# Side-chain swaps in a nanobody against Staphylococcus aureus RecO

The target is the DNA recombination and repair protein RecO from Staphylococcus aureus.

Target sequence: MDEGDVAPYNYQLLQFVLEKIESGTSAQLMSVVVMLKCMKRFGFTASFNRCAVSGNDTQADLIGYSFKYDGAISRQEASKDVHAVILSNKTLYLLDVLQKLPIDKMNSLNIHQEIIDEMSDIILMLYRDMQVCFLKVRN

Starting nanobody, numbered sequentially along the chain: QVQLQESGGGLVQAGGSLRLSCAASGSISSFALMGWYRQAPGKQRELVAVIIKGGTLYADSVKGRFTISRDNAKNTVYLQMDSLRPEDTAVYYCNAIPRENLLEEYWGQGTQVTVSS

All structures and verdicts on binding here come from computation rather than laboratory measurement.

## Trial 1: E105Y

E105Y — predicted call: far worse than the starting design. Glu105, in the binder's CDR3 loop, forms a salt bridge with target Arg128. With tyrosine there, the complex cannot be modelled reliably. Tyrosine is bulkier and has no negative charge, so the result suggests that the charge pair helps anchor the nanobody. The starting design remains the running best.

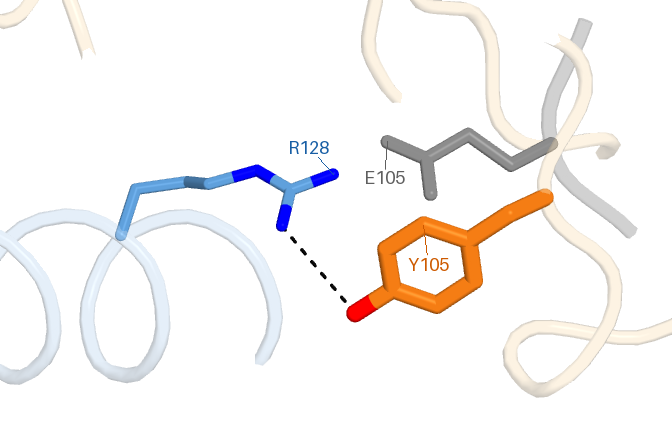
E105Y beside target Arg128, with the old side chain in gray, the new one in orange and the target residue in blue. These views use one predicted model apiece and draw its polar contacts as dashes; the discussion ignores those that don't recur across predictions.

## Trial 2: G55L

What G55L does, basically, is sharply reduce predicted binding. The binder's Gly55, in CDR2, only grazes target Val85 and Met125, and the leucine variant has no dependable docking arrangement. Glycine may be needed for its small size or for the backbone shapes it allows. It stays.

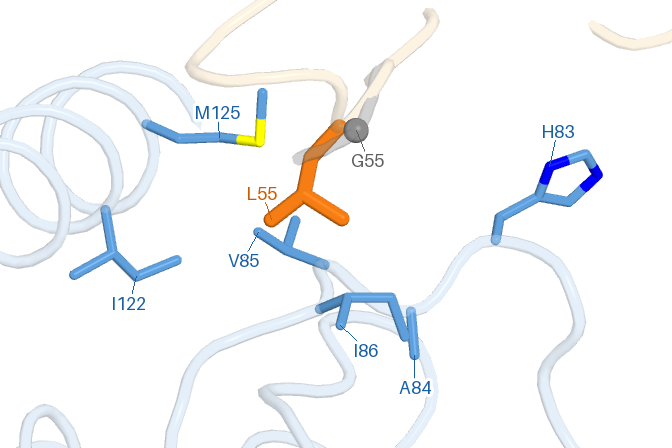
G55L laid onto the earlier design's pose, near target His83 to Ile86, Ile122 and Met125.

## Trial 3: L57E

L57E, when placed in the running best, unfavorably shifts predicted binding to the target. Leu57 of CDR2 rests against target Met125, Arg128 and Asp129. Glutamate keeps only the Asp129 contact, bringing like charges together. The binder's Ile52 also loses its packing with target Val85, as does its Arg99 with target Asp117. Repulsion and lost nonpolar contact probably both contribute, and the swap is dropped.

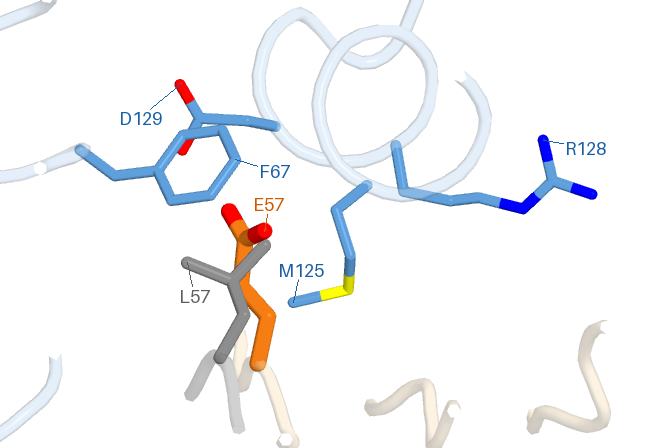
L57E with target Phe67, Met125, Arg128 and Asp129.

## Trial 4: K53R

In silico, the K53R variant's affinity improves over the running best. Lys53 of CDR2 hardly reaches target Asp121, whereas arginine forms salt bridges with target Glu114 and Asp121. Its longer reach and broad charged group plausibly suit this acidic patch. Elsewhere, binder Leu103 gains contact with target Ser31, while binder Arg99 stops packing against target Asp117. K53R is carried forward.

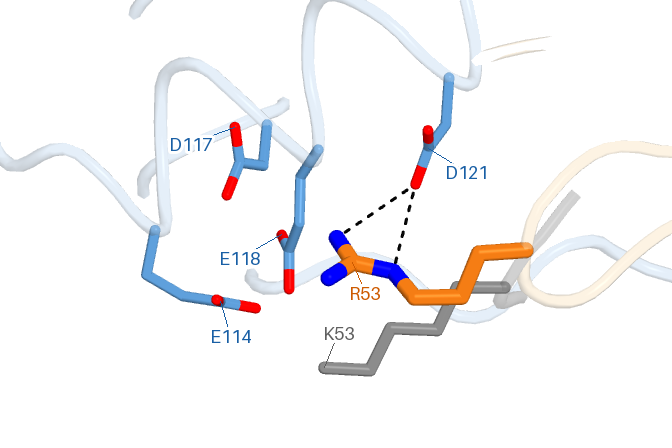
K53R with target Glu114, Asp117, Glu118 and Asp121.

## Trial 5: L102Y

Computed annotation for L102Y: strongly affinity-reducing. Leu102 of CDR3 nestles among the target's helical residues Ser31, Met35, Ser120 and Leu124, with a backbone hydrogen bond to Ser31. Tyrosine gives up Ser31 and Met35, instead touching and hydrogen-bonding to target Gln28.

Other contacts move too. Binder Tyr37 loses its hydrogen bond to target Gln131, and binder Glu100 its backbone bond to target Gln28. Gains such as a backbone bond between binder Gly54 and target Ile86 do not compensate. The ring seems to fit the leucine site poorly, and Leu102 is kept.

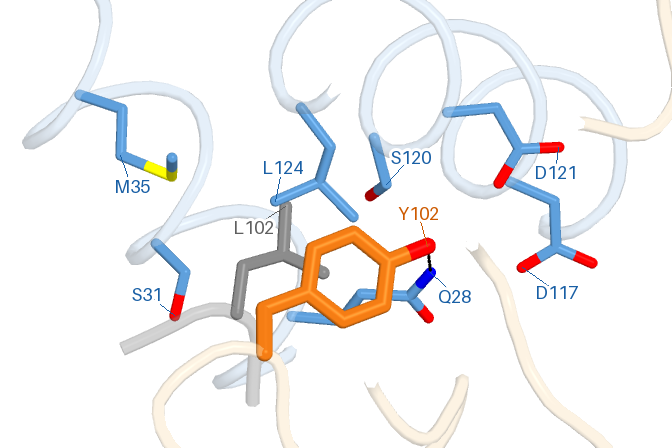
L102Y among target residues including Gln28, Ser31, Met35, Ser120 and Leu124.

## Trial 6: A32Y

A32Y — predicted call: much worse. Ala32 of CDR1 lies at the edge of contact with target Asp121 and Leu124. The tyrosine variant cannot be placed on the target with confidence, so crowding by the large ring is only a possible explanation. Alanine stays.

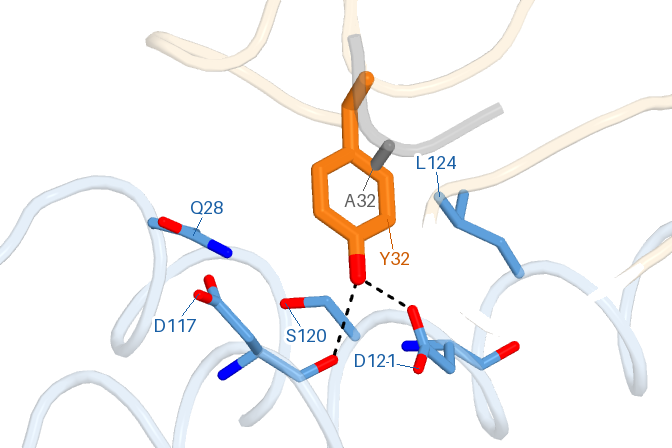
A32Y with target Gln28, Asp117, Ser120, Asp121 and Leu124.

## Trial 7: E100R

What E100R does is boost predicted binding. Both the old and the new CDR3 residue form a backbone-to-backbone hydrogen bond with target Gln28, so the contacts do not explain the gain. One possibility is that a positive charge better complements a site bearing target Asp117, Glu118 and Asp121. The running best becomes K53R+E100R.

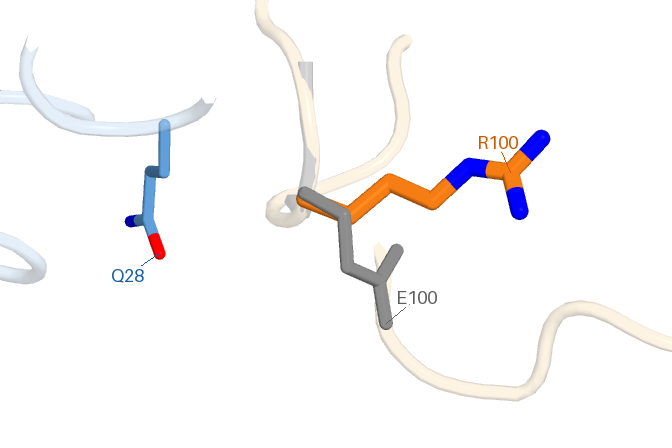
E100R beside target Gln28.

## Trial 8: L33W

Placed in the running best, L33W shifts modelled binding very unfavorably. Leu33 of CDR1 lies against target Leu124 and Arg128, and tryptophan does too. However, binder Val50 loses its packing with target Met125 and Arg128, and binder Tyr37 its hydrogen bond to target Gln131. The rigid ring may keep its own partners at the expense of its neighbors' fit. The swap is discarded.

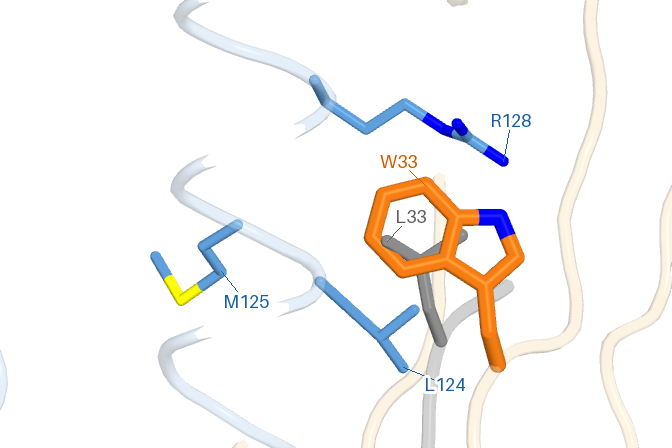
L33W with target Leu124, Met125 and Arg128.

## Trial 9: G54S

In silico, the G54S variant's affinity declines steeply relative to the running best. Gly54 of CDR2 brushes target Val85, and serine adds only a faint touch on target Asp121. Meanwhile, binder Arg99 loses its salt bridge to that aspartate, and binder Val50 comes away from target Met125. A side chain here appears to disturb the fit while offering little in return, so glycine is retained.

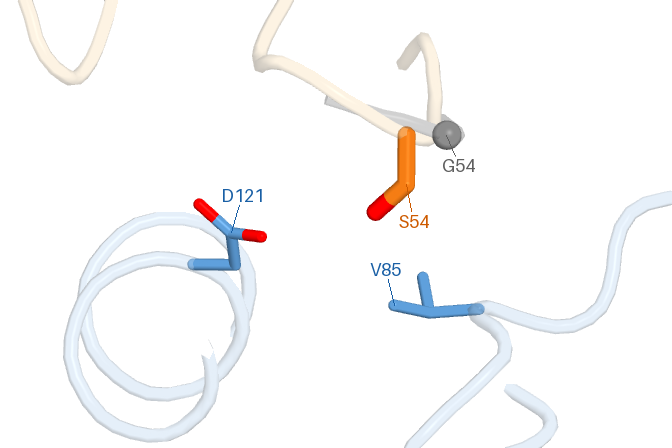
G54S with target Val85 and Asp121.

## Trial 10: L102Y

Computed annotation for L102Y, now on the K53R+E100R background: strongly affinity-reducing. Tyrosine hydrogen-bonds to target Gln28 and Ser120 but again forfeits leucine's contacts with target Ser31 and Met35. The binder gains contacts with target Phe67, His83 and Ile86, yet its Tyr37, Arg53 and Arg100 lose their links to target Gln131, Asp121 and Gln28, respectively. The same result in both backgrounds suggests that new hydrogen bonds cannot replace leucine's fit. The running best is unchanged.

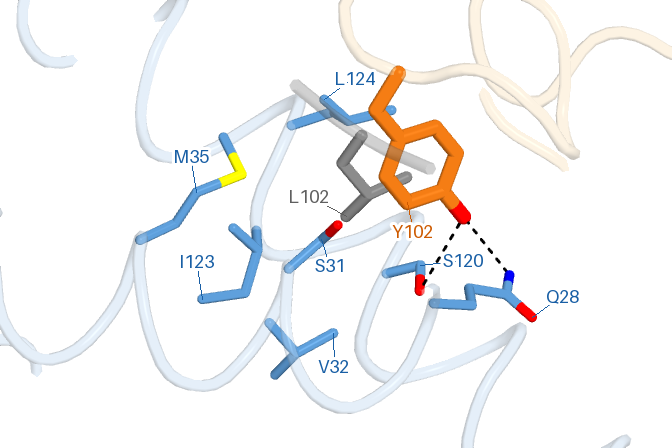
L102Y among target residues including Gln28, Ser31, Met35, Ser120 and Ile123.

## Trial 11: L33H

L33H — predicted call: far worse. Histidine preserves leucine's contacts with target Leu124 and Arg128, but binder Val50 and Tyr37 suffer the same losses as with tryptophan. A new backbone bond from binder Gly54 to target Ile86 does not rescue the swap, which is dropped. Since histidine is much smaller than tryptophan, bulk alone is an unlikely explanation.

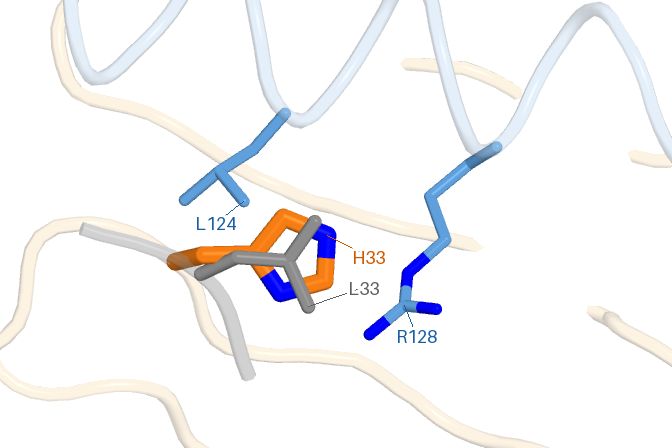
L33H with target Leu124 and Arg128.

## Trial 12: L33N

What L33N does, basically, is greatly reduce expected binding. Asparagine is close to leucine in size but polar, and no trustworthy bound arrangement emerges. Together, the swaps at binder position 33 suggest that target Leu124 and Arg128 are best met by a side chain that is both nonpolar and leucine-shaped. Leu33 remains.

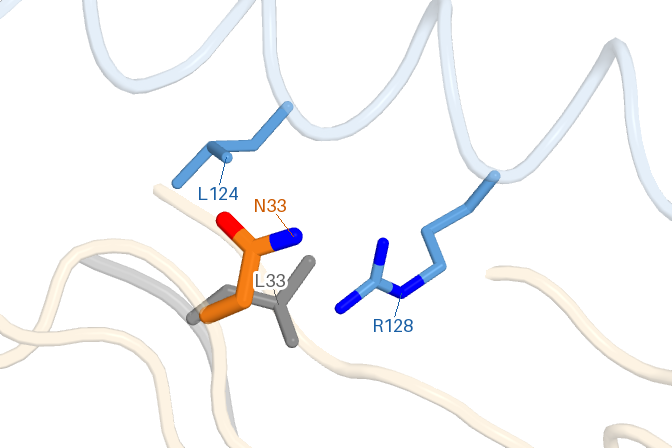
L33N laid onto the earlier design's pose, beside target Leu124 and Arg128.

## Trial 13: R53N

R53N, when placed in the running best, leaves predicted binding about where it was. In this background, binder Arg53 bridges to target Asp121 but no longer to Glu114. Asparagine merely skims target Val85 and Asp121, and binder Leu103 loses contact with target Val34.

The contacts do not explain why these losses cost so little. Although arginine outperforms lysine in trial 4, its salt bridge appears dispensable here. With no gain from the swap, Arg53 stays.

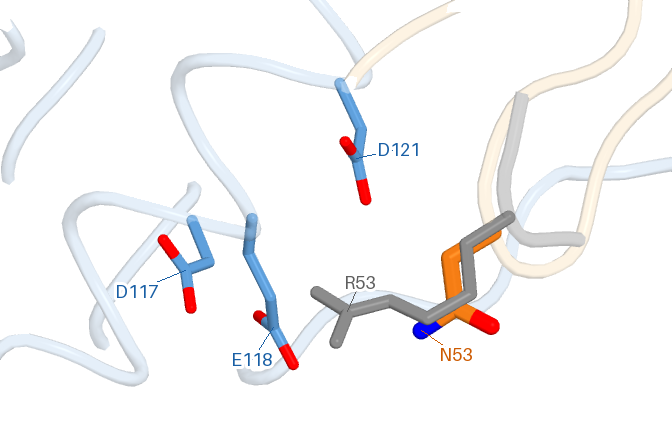
R53N with target Asp117, Glu118 and Asp121.

## Trial 14: G54L

In silico, the G54L variant's affinity declines relative to the running best. Unlike glycine, leucine packs against target Val85 and Asp121, but binder Val50 and Leu57 both lose target Met125. Its added packing may explain why it does less harm than the smaller serine. Both results suggest that this part of CDR2 sits best without a side chain, and Gly54 is kept.

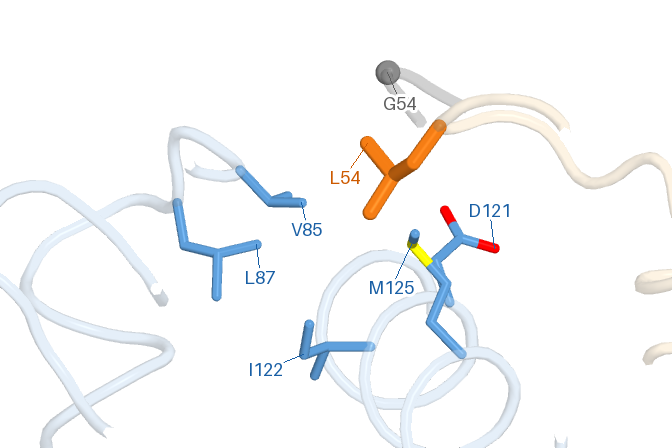
G54L with target Val85, Leu87, Asp121, Ile122 and Met125.

## Trial 15: R99S

Computed annotation for R99S: affinity-reducing. Arg99 of CDR3 lies against target Asp117 and forms a salt bridge with target Asp121. Serine makes only a glancing contact with target Gln28, and binder Val50 loses its hold on target Met125. Serine probably lacks both the reach and the charge for the acidic patch, and the swap is not kept.

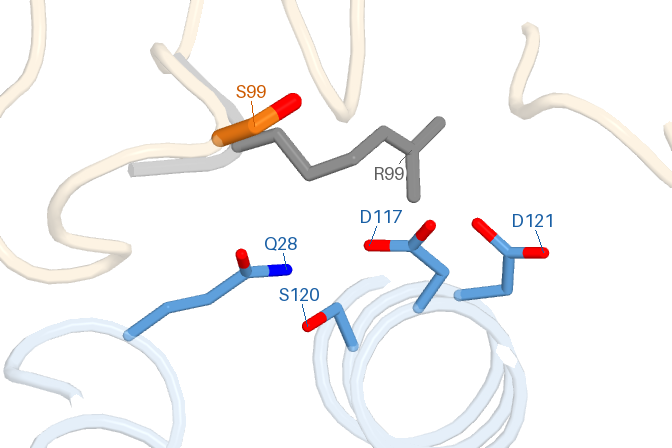
R99S with target Gln28, Asp117, Ser120 and Asp121.

## The final design: K53R+E100R

The overall best design is K53R+E100R. It is predicted to bind far better than the starting nanobody, and its interface is modelled with confidence.

Final sequence: QVQLQESGGGLVQAGGSLRLSCAASGSISSFALMGWYRQAPGKQRELVAVIIRGGTLYADSVKGRFTISRDNAKNTVYLQMDSLRPEDTAVYYCNAIPRRNLLEEYWGQGTQVTVSS

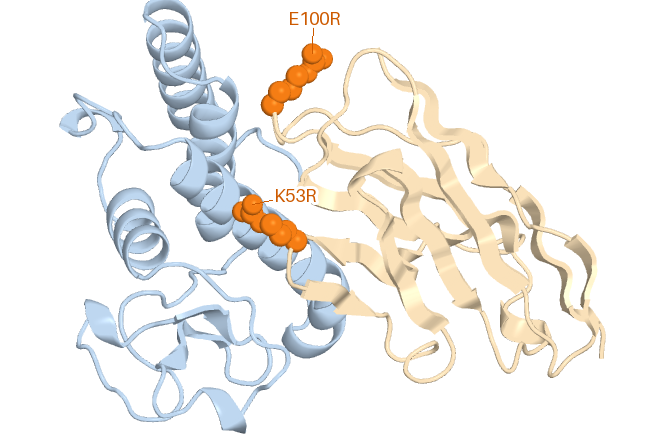
The whole final complex, with the target in pale blue, the binder in pale orange and the K53R+E100R side chains as orange spheres.

## What this target wants from a binder

The predictions favor aliphatic side chains over the target's helical Leu124, Met125 and Arg128, supplied by binder Leu33, Leu47, Val50, Ile52, Leu57 and Ile97. Binder Leu102 and Leu103 extend this cover to target Ser31 and Met35. Of these binder positions, only 33, 57 and 102 are tested, and leucine is preferred at each.

The favored charges depend on location. Target Arg128 pairs with an acidic residue, binder Glu105, supported by hydrogen bonds from binder Tyr37 and Asn95. The acidic patch around target Asp121 favors arginine at binder position 99. Arginine also outperforms glutamate at binder position 100 and lysine at 53, although asparagine does about as well at 53 in the final background.

The predictions argue against rings at binder positions 33 and 102, polar replacements at 33, tyrosine in place of binder Glu105, and a negative charge next to target Asp129. They also favor keeping binder Ala32, Gly54 and Gly55 small: these residues make little contact, yet every enlargement tried lowers predicted binding.